# A nanobody against a DUF4926 domain

How can a binder cover a surface where charged and greasy groups lie side by side? Burying a carboxylate costs water, while leaving a leucine or an aromatic ring uncovered wastes a potential contact. This site on a DUF4926 domain-containing protein from Acidobacteriota offered both, spread over strands, loops and a helix.

Target sequence: MPDVQKPKPEPGKEVVLKKLPPGLLDGLPDEDQKAIAKIVGKSVLLLQYDDIGRAELEFTDSAGVIHFIYVEPEFIEQ

Starting nanobody: QVQLQESGGGLVQAGGSLRLSCAASGSISSINIMGWYRQAPGKEREFVAAITRGGTAKYADSVKGRFTISRDNAKNTVYLQMNSLKPEDTAVYYCAVMSRASLRVEYWGQGTQVTVSS

A model of the two together, with the target as the first chain:
């Protein structure tokens, strides 16, 4: 059974990306990889969970580029 | 690896509506963001709308309130409902599959012509 003390983070709120999921950066341009790596340990917006249960996170990097990254819920915390 | 098949273009009178469809096939588990660009004669290709797998939609200012993007994740198909069409909407509309992590386009469709007559 799931642990009752660990509710899923709520959409519409900021969450912390705890670590990079394996493979998240694979094949991305270097600038995107750097931007995403910089956000580890920082607050990002949780938009929603997609149809396969991934958390959809949104952030804008220092160059003004909007990123959408998809991580399993275990990689985020509220 | 991703093939895009567009449909729904055509000729319509100003004020009319069209619905574009684009079905993606191939490596469909990697498709997080889909959308539409357009290119009018003599102009650069421009962003129209995009929708994420989770349902977040982004629109160019020129189409907000008139166009609606939607998707069917089970069919890996994106739709563009175009209402209140104007002659300036005349363009070739391109389906696009974006990067896993941004709005950068990785795959383009071949385009479908939309012509709005006055």

Residues are numbered sequentially along each chain, without an antibody numbering scheme. All structures were computed, and the effect of each change was inferred from how a model rated the interface, with nothing measured.

At the start, the nanobody's CDR1 lay against the target's Phe68 and Tyr70, CDR2 faced the acidic strands around Glu56, and CDR3 reached toward Leu28 and Asp32. Each mutant carried one change to the binder and was compared with the best design so far.

## CDR1 and the CDR3 loop

With Asn32Asp in place in CDR1, predicted binding stayed about level. The binder's asparagine had hydrogen-bonded to the target's Arg54 and rested against Tyr70. Aspartate kept the ring contact and turned the hydrogen bond into a salt bridge, but the cost of desolvating a charge may have cancelled the benefit. The change was not kept.

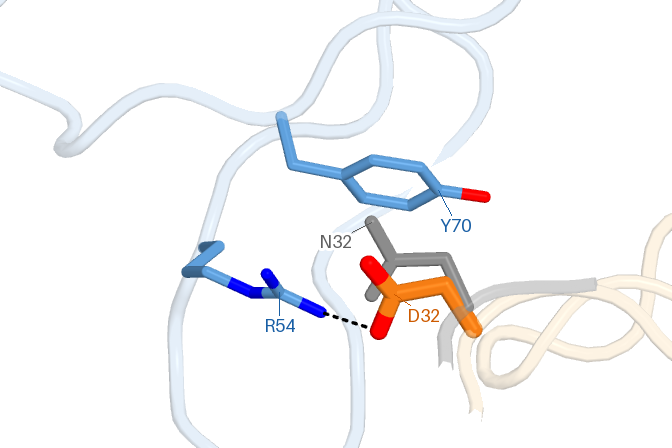
Asn32Asp beside the target's Arg54 and Tyr70, with the old side chain in gray, the new one in orange and target residues in blue. Each close-up shows one of several predicted models, with close polar atoms joined by dashes; the description keeps to bonds found in a majority of the models.

Ser102Gln, in CDR3, made predicted binding much weaker. The serine had only grazed the target's Asp32, Ile66, His67 and Phe68, and the glutamine mutant could not be placed reliably on the target. A longer side chain probably lacked room here, so serine stayed.

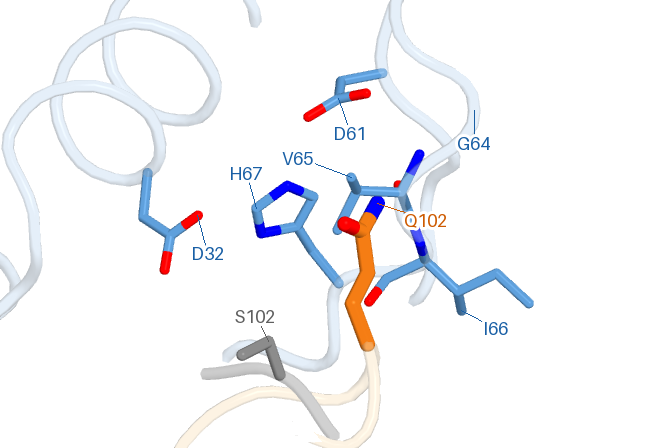
Ser102Gln laid onto the earlier design's pose, near the target's Asp32, Val65, Ile66 and His67.

Following Ala101Leu, the modelled complex was less stable. The alanine had touched the target's Leu28 while its backbone hydrogen-bonded to that of Phe68. The mutant gave no trustworthy binding geometry and was dropped. Leucine would seem to suit these greasy neighbors, but its bulk may have held the backbones apart.

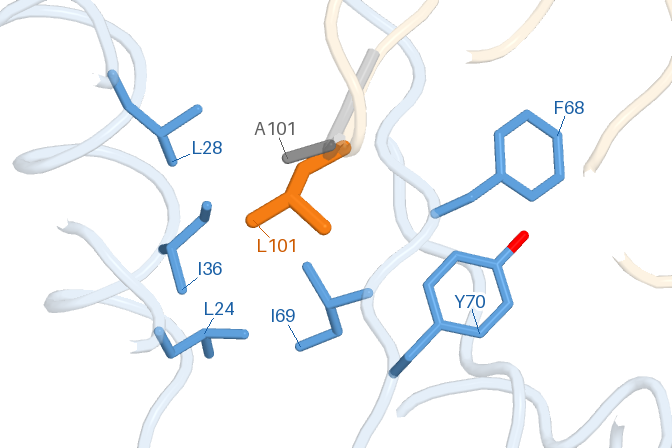
Ala101Leu with the target's Leu24, Leu28, Ile36, Phe68, Ile69 and Tyr70.

With Arg100Phe in place, predicted binding fell. Arginine had lain along the target's Leu28 and hydrogen-bonded to the backbone of Leu24 and Asp26, something a phenyl ring cannot do. The mutant's position was too uncertain for its contacts to be read, and arginine remained.

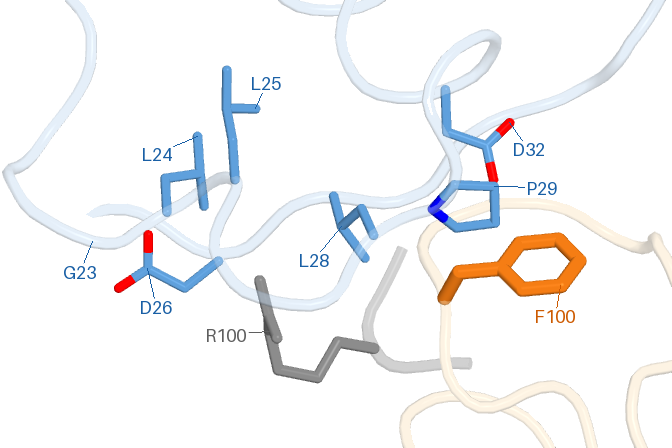
Arg100Phe beside the target's Gly23 to Asp26, Leu28, Pro29 and Asp32.

Val105Pro made predicted binding stronger. Neither valine nor proline kept a steady contact with the target, so contacts do not explain the gain. Proline restricts the backbone and may have steadied CDR3 in a useful shape. This mutant became the best design so far.

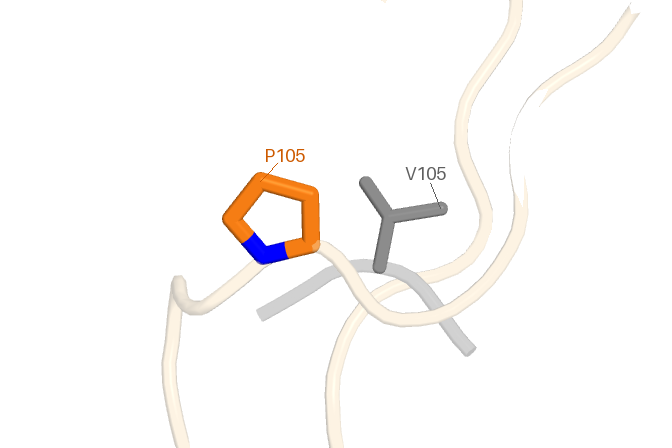
Val105Pro, with no target residue close enough to be drawn.

## The CDR2 turn and the CDR3 arginines

Following Gly54Ala in CDR2, the modelled complex was more stable. The glycine backbone had hydrogen-bonded to the target's Gln48 and Glu56. Alanine kept the bond to Gln48 and nestled against Gln48, Asp50 and Glu56, suggesting that its methyl group filled a small gap.

Next door, the binder's Arg53 gained a salt bridge with Asp50 and a contact with Tyr70, although the binder's Asn32 lost its hydrogen bond to the target's Arg54. Ala54 was carried forward alongside Pro105.

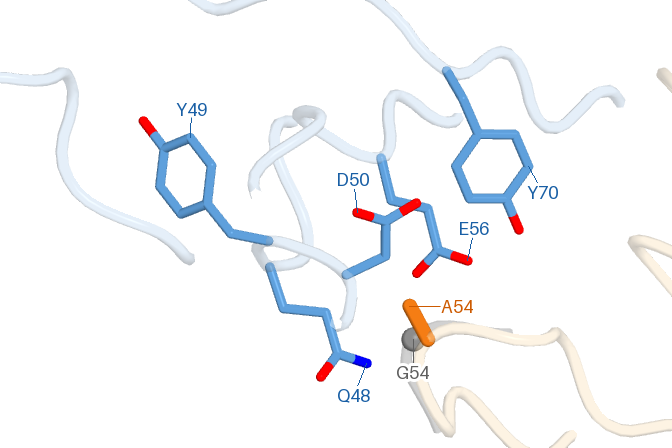
Gly54Ala among the target's Gln48, Tyr49, Asp50, Glu56 and Tyr70.

With Arg104Tyr in place in CDR3, predicted binding fell sharply. Arginine had formed a salt bridge with Asp32 on the target's helix, and the tyrosine mutant found no dependable placement. A neutral ring cannot supply that charge pairing, which likely helped anchor the loop. Arginine was retained.

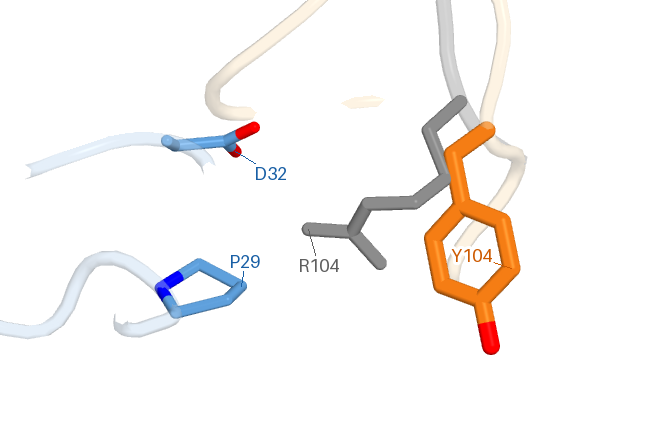
Arg104Tyr laid onto the earlier design's pose, near the target's Pro29 and Asp32.

Arg100Phe, now on the background of Ala54 and Pro105, again made predicted binding weaker and was discarded. This time the contacts could be read: phenylalanine still touched the target's Leu28, but the hydrogen bonds to the Leu24 and Asp26 backbone were gone. The ring apparently offered nothing in exchange.

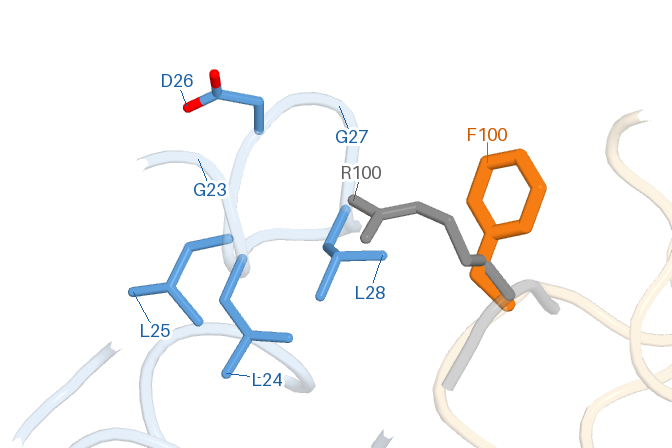
Arg100Phe beside the target's loop from Gly23 to Leu28.

Following Thr52Tyr in CDR2, the modelled complex was far less stable. Threonine had fitted against the target's Glu56 and Phe68 and hydrogen-bonded to the glutamate. No convincing arrangement emerged for the mutant, which was set aside. Tyrosine also has a hydroxyl, but carries it on a ring that was probably too large for the space.

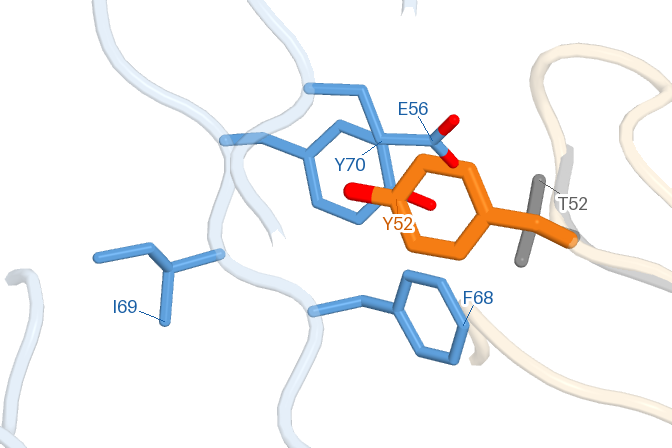
Thr52Tyr laid onto the earlier design's pose, with the target's Glu56, Phe68, Ile69 and Tyr70.

With Thr52Arg in place, predicted binding likewise dropped steeply, and the mutant could not be docked with confidence. Arginine might in principle have paired with the target's Glu56. Taken with the tyrosine result, this suggested that a compact fit mattered more here than complementary charge. Thr52 stayed.

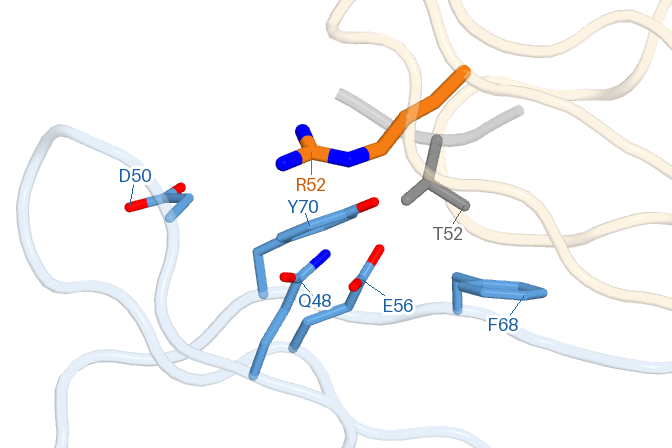
Thr52Arg among the target's Gln48, Asp50, Glu56, Phe68 and Tyr70.

## Serines and threonine in CDR3 and CDR2

Ser99Asp, in CDR3, made predicted binding much weaker and was not adopted. Serine had only brushed the target's Leu28 and Asp32, and the mutant's placement was unreliable. Aspartate added bulk and put a negative charge near the target's Asp32, either of which could have disturbed the loop.

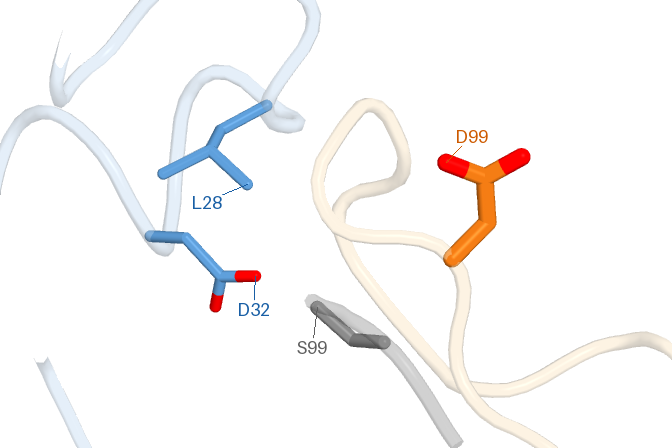
Ser99Asp laid onto the earlier design's pose, near the target's Leu28 and Asp32.

Following Ser102Ala, the modelled complex was more stable. By this stage the serine sat against the target's His67, and alanine did the same, so no new contact accounted for the gain. Removing a hydroxyl may have eased burial in a tight spot, consistent with the earlier glutamine result. Ala102 joined Ala54 and Pro105 in the best design so far.

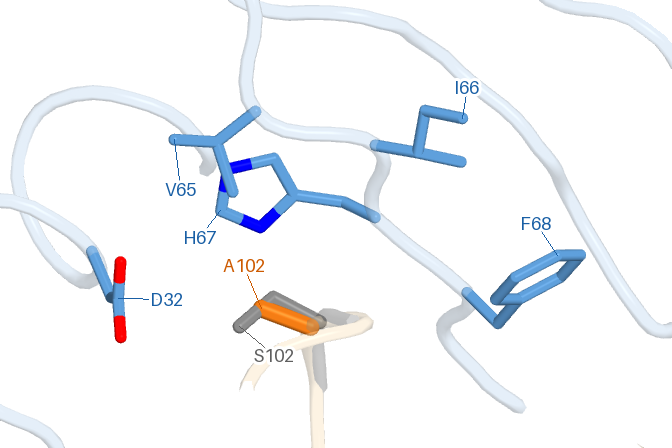
Ser102Ala with the target's Asp32 and Val65 to Phe68.

With Thr56Ser in place in CDR2, predicted binding fell. Like threonine, serine touched the target's Leu47 and hydrogen-bonded to Gln48 and Glu56. The losses lay elsewhere: the binder's Arg53 gave up its salt bridges with Asp50 and Asp51, and the binder's Asn32 left Tyr70. Threonine, which was kept, may have used its methyl group to help seat the loop.

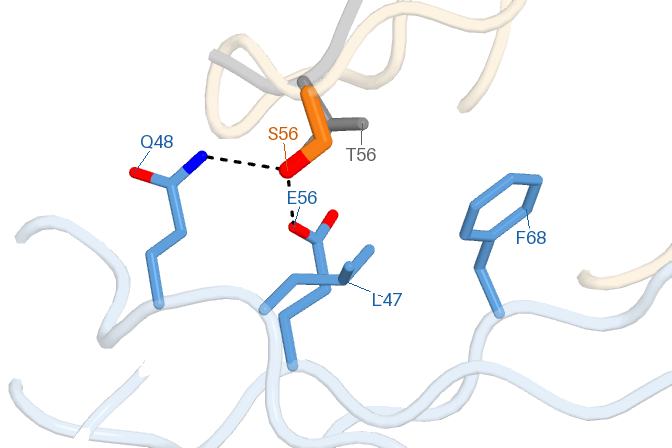
Thr56Ser beside the target's Leu47, Gln48, Glu56 and Phe68.

Thr56Ile made predicted binding far weaker, with no credible geometry for the complex, and was also dropped. Isoleucine is branched like threonine, but it is larger and has no hydroxyl for the target's Gln48 and Glu56. Together, these mutants implied that the position needed both threonine's shape and its hydrogen bonding.

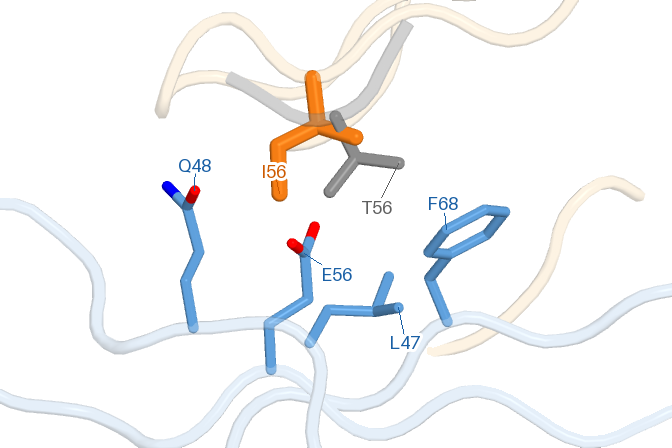
Thr56Ile beside the target's Leu47, Gln48, Glu56 and Phe68.

Following Ser99His, the modelled complex was less stable. Where serine had merely skimmed the target's Asp32, histidine hydrogen-bonded to it and also touched Pro29. However, the binder's Arg53 lost its salt bridge with Asp50. Accommodating the ring may have shifted the nanobody, a reminder that new local contacts can carry a distant cost. Serine remained.

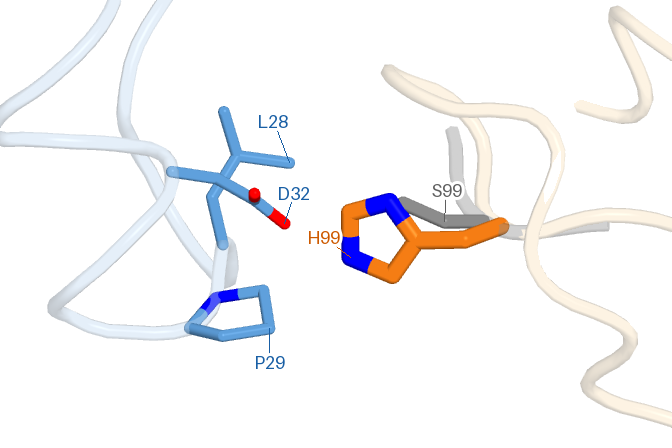
Ser99His with the target's Leu28, Pro29 and Asp32.

## The acidic patch and the CDR3 flank

With Ala54Tyr in place, predicted binding stayed roughly level. Tyrosine preserved the backbone bond to the target's Gln48 and the contact with Asp50, and traded alanine's packing against Gln48 and Glu56 for a contact with Tyr70 and a hydrogen bond to the target's Arg54. The binder's Asn32 also gained a hydrogen bond to Tyr70.

In return, the binder's Thr52 stopped packing against Glu56, and Arg53 lost its salt bridges with Asp50 and Asp51. Gains and losses seemed to balance, and alanine was kept.

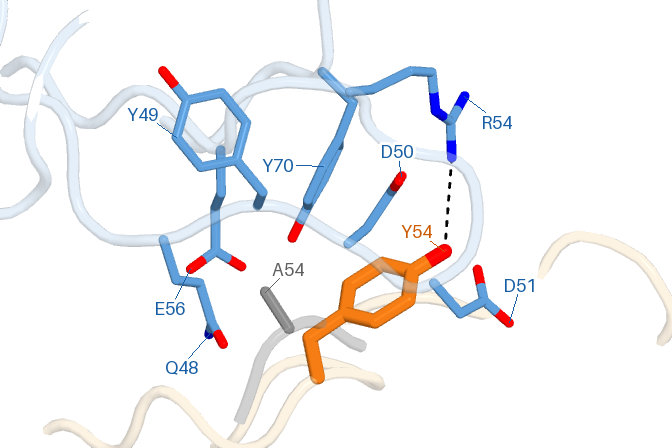
Ala54Tyr among the target's Gln48 to Asp51, Arg54, Glu56 and Tyr70.

Ser99Leu made predicted binding much weaker and was rejected. Leucine made no lasting contact in place of serine's light touch on the target's Asp32. Across the interface, the binder's Asn32 lost Tyr70, Arg53 lost Asp51, and Ala54 lost Glu56. Acidic, aromatic and aliphatic replacements had all fared worse than serine, pointing to their extra size as a likely common cause.

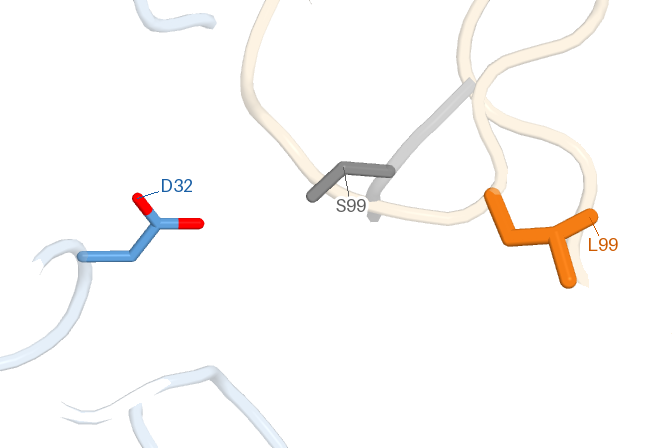
Ser99Leu near the target's Asp32.

Following Arg104Asp, the modelled complex was far less stable. The salt bridge with the target's Asp32 vanished, and the new aspartate, presumably repelled, held no steady contact. As with tyrosine, removing the positive charge appeared costly, so arginine stayed.

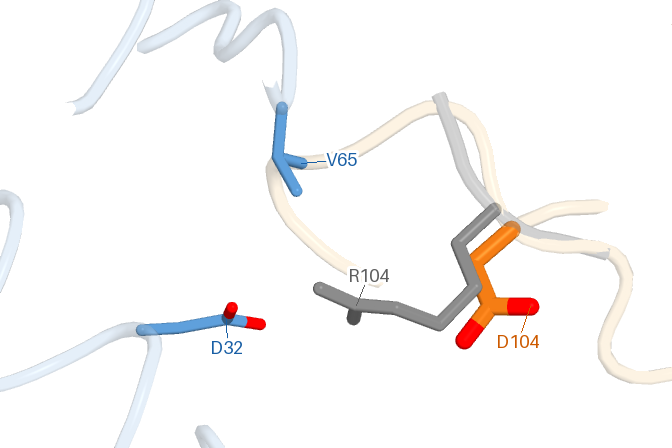
Arg104Asp near the target's Asp32 and Val65.

With Arg100Pro in place, predicted binding was essentially unchanged. Arginine's contacts with the target's Leu24, Asp26 and Leu28 gave way to packing against Phe68 and Tyr70 and a backbone hydrogen bond with Phe68. The binder's Ala101 now touched the target's Asp32, and the backbone bond to His67 passed from Ala101 to Ala102. The binder's Asn32 regained the target's Arg54, while Arg53 lost Asp50 and Tyr70.

CDR3 seemed to have slid into an alternative register that made up for the missing arginine, as phenylalanine had not. With no clear gain, the change was not kept.

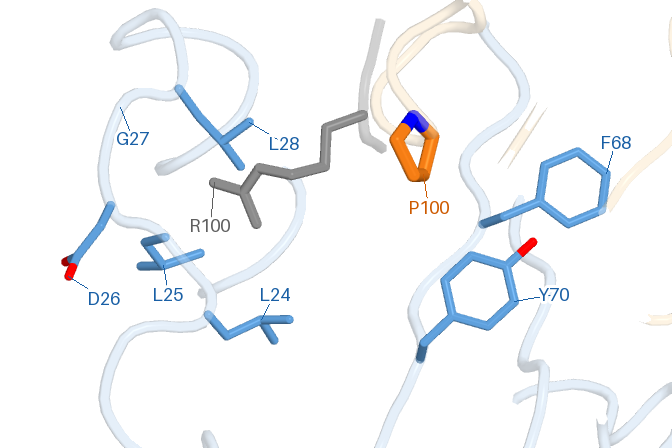
Arg100Pro with the target's Leu24 to Leu28, Phe68 and Tyr70.

## What this target wants from a binder

The best design overall combined Gly54Ala, Ser102Ala and Val105Pro. It was predicted to bind far better than the starting nanobody, although its modelled interface was only moderately certain.

Final nanobody: QVQLQESGGGLVQAGGSLRLSCAASGSISSINIMGWYRQAPGKEREFVAAITRAGTAKYADSVKGRFTISRDNAKNTVYLQMNSLKPEDTAVYYCAVMSRAALRPEYWGQGTQVTVSS

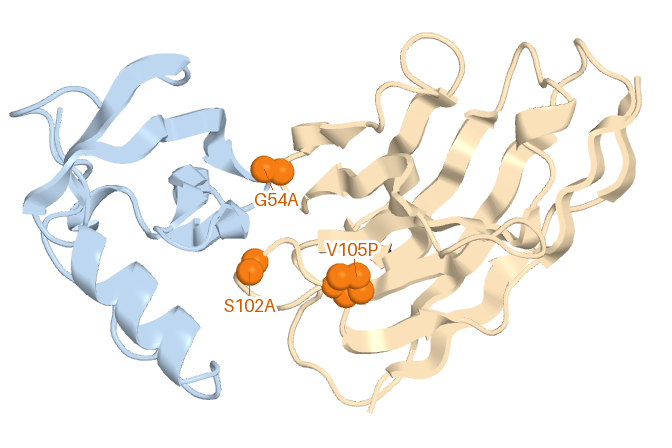
The final complex, with the target in pale blue, the binder in pale orange and the side chains that differ from the start as orange spheres.

In CDR2, the predictions favored threonine at binder positions 52 and 56, each offering a compact shape and a hydroxyl to the target's Glu56. Alanine was preferred to glycine at 54, where tyrosine was also tolerated. The binder's Arg53 paired with Asp50 and Asp51, Lys58 paired with Glu58, and Ile33 in CDR1 covered Phe68, though none of these was varied.

In CDR3, the predictions favored small residues that let the backbone lie along the target's strand from Ile66 to Phe68: serine at 99 and alanine at 101 and 102. They also favored arginine at 104 to meet the target's Asp32, arginine or proline at 100, and proline at 105, away from direct contact.

The predictions argued against extra bulk at binder positions 52, 99, 101 and 102, against phenylalanine at 100, and against giving up the hydroxyl or methyl at 56 or the positive charge at 104. The changes that helped were modest ones that left the charge pairs intact.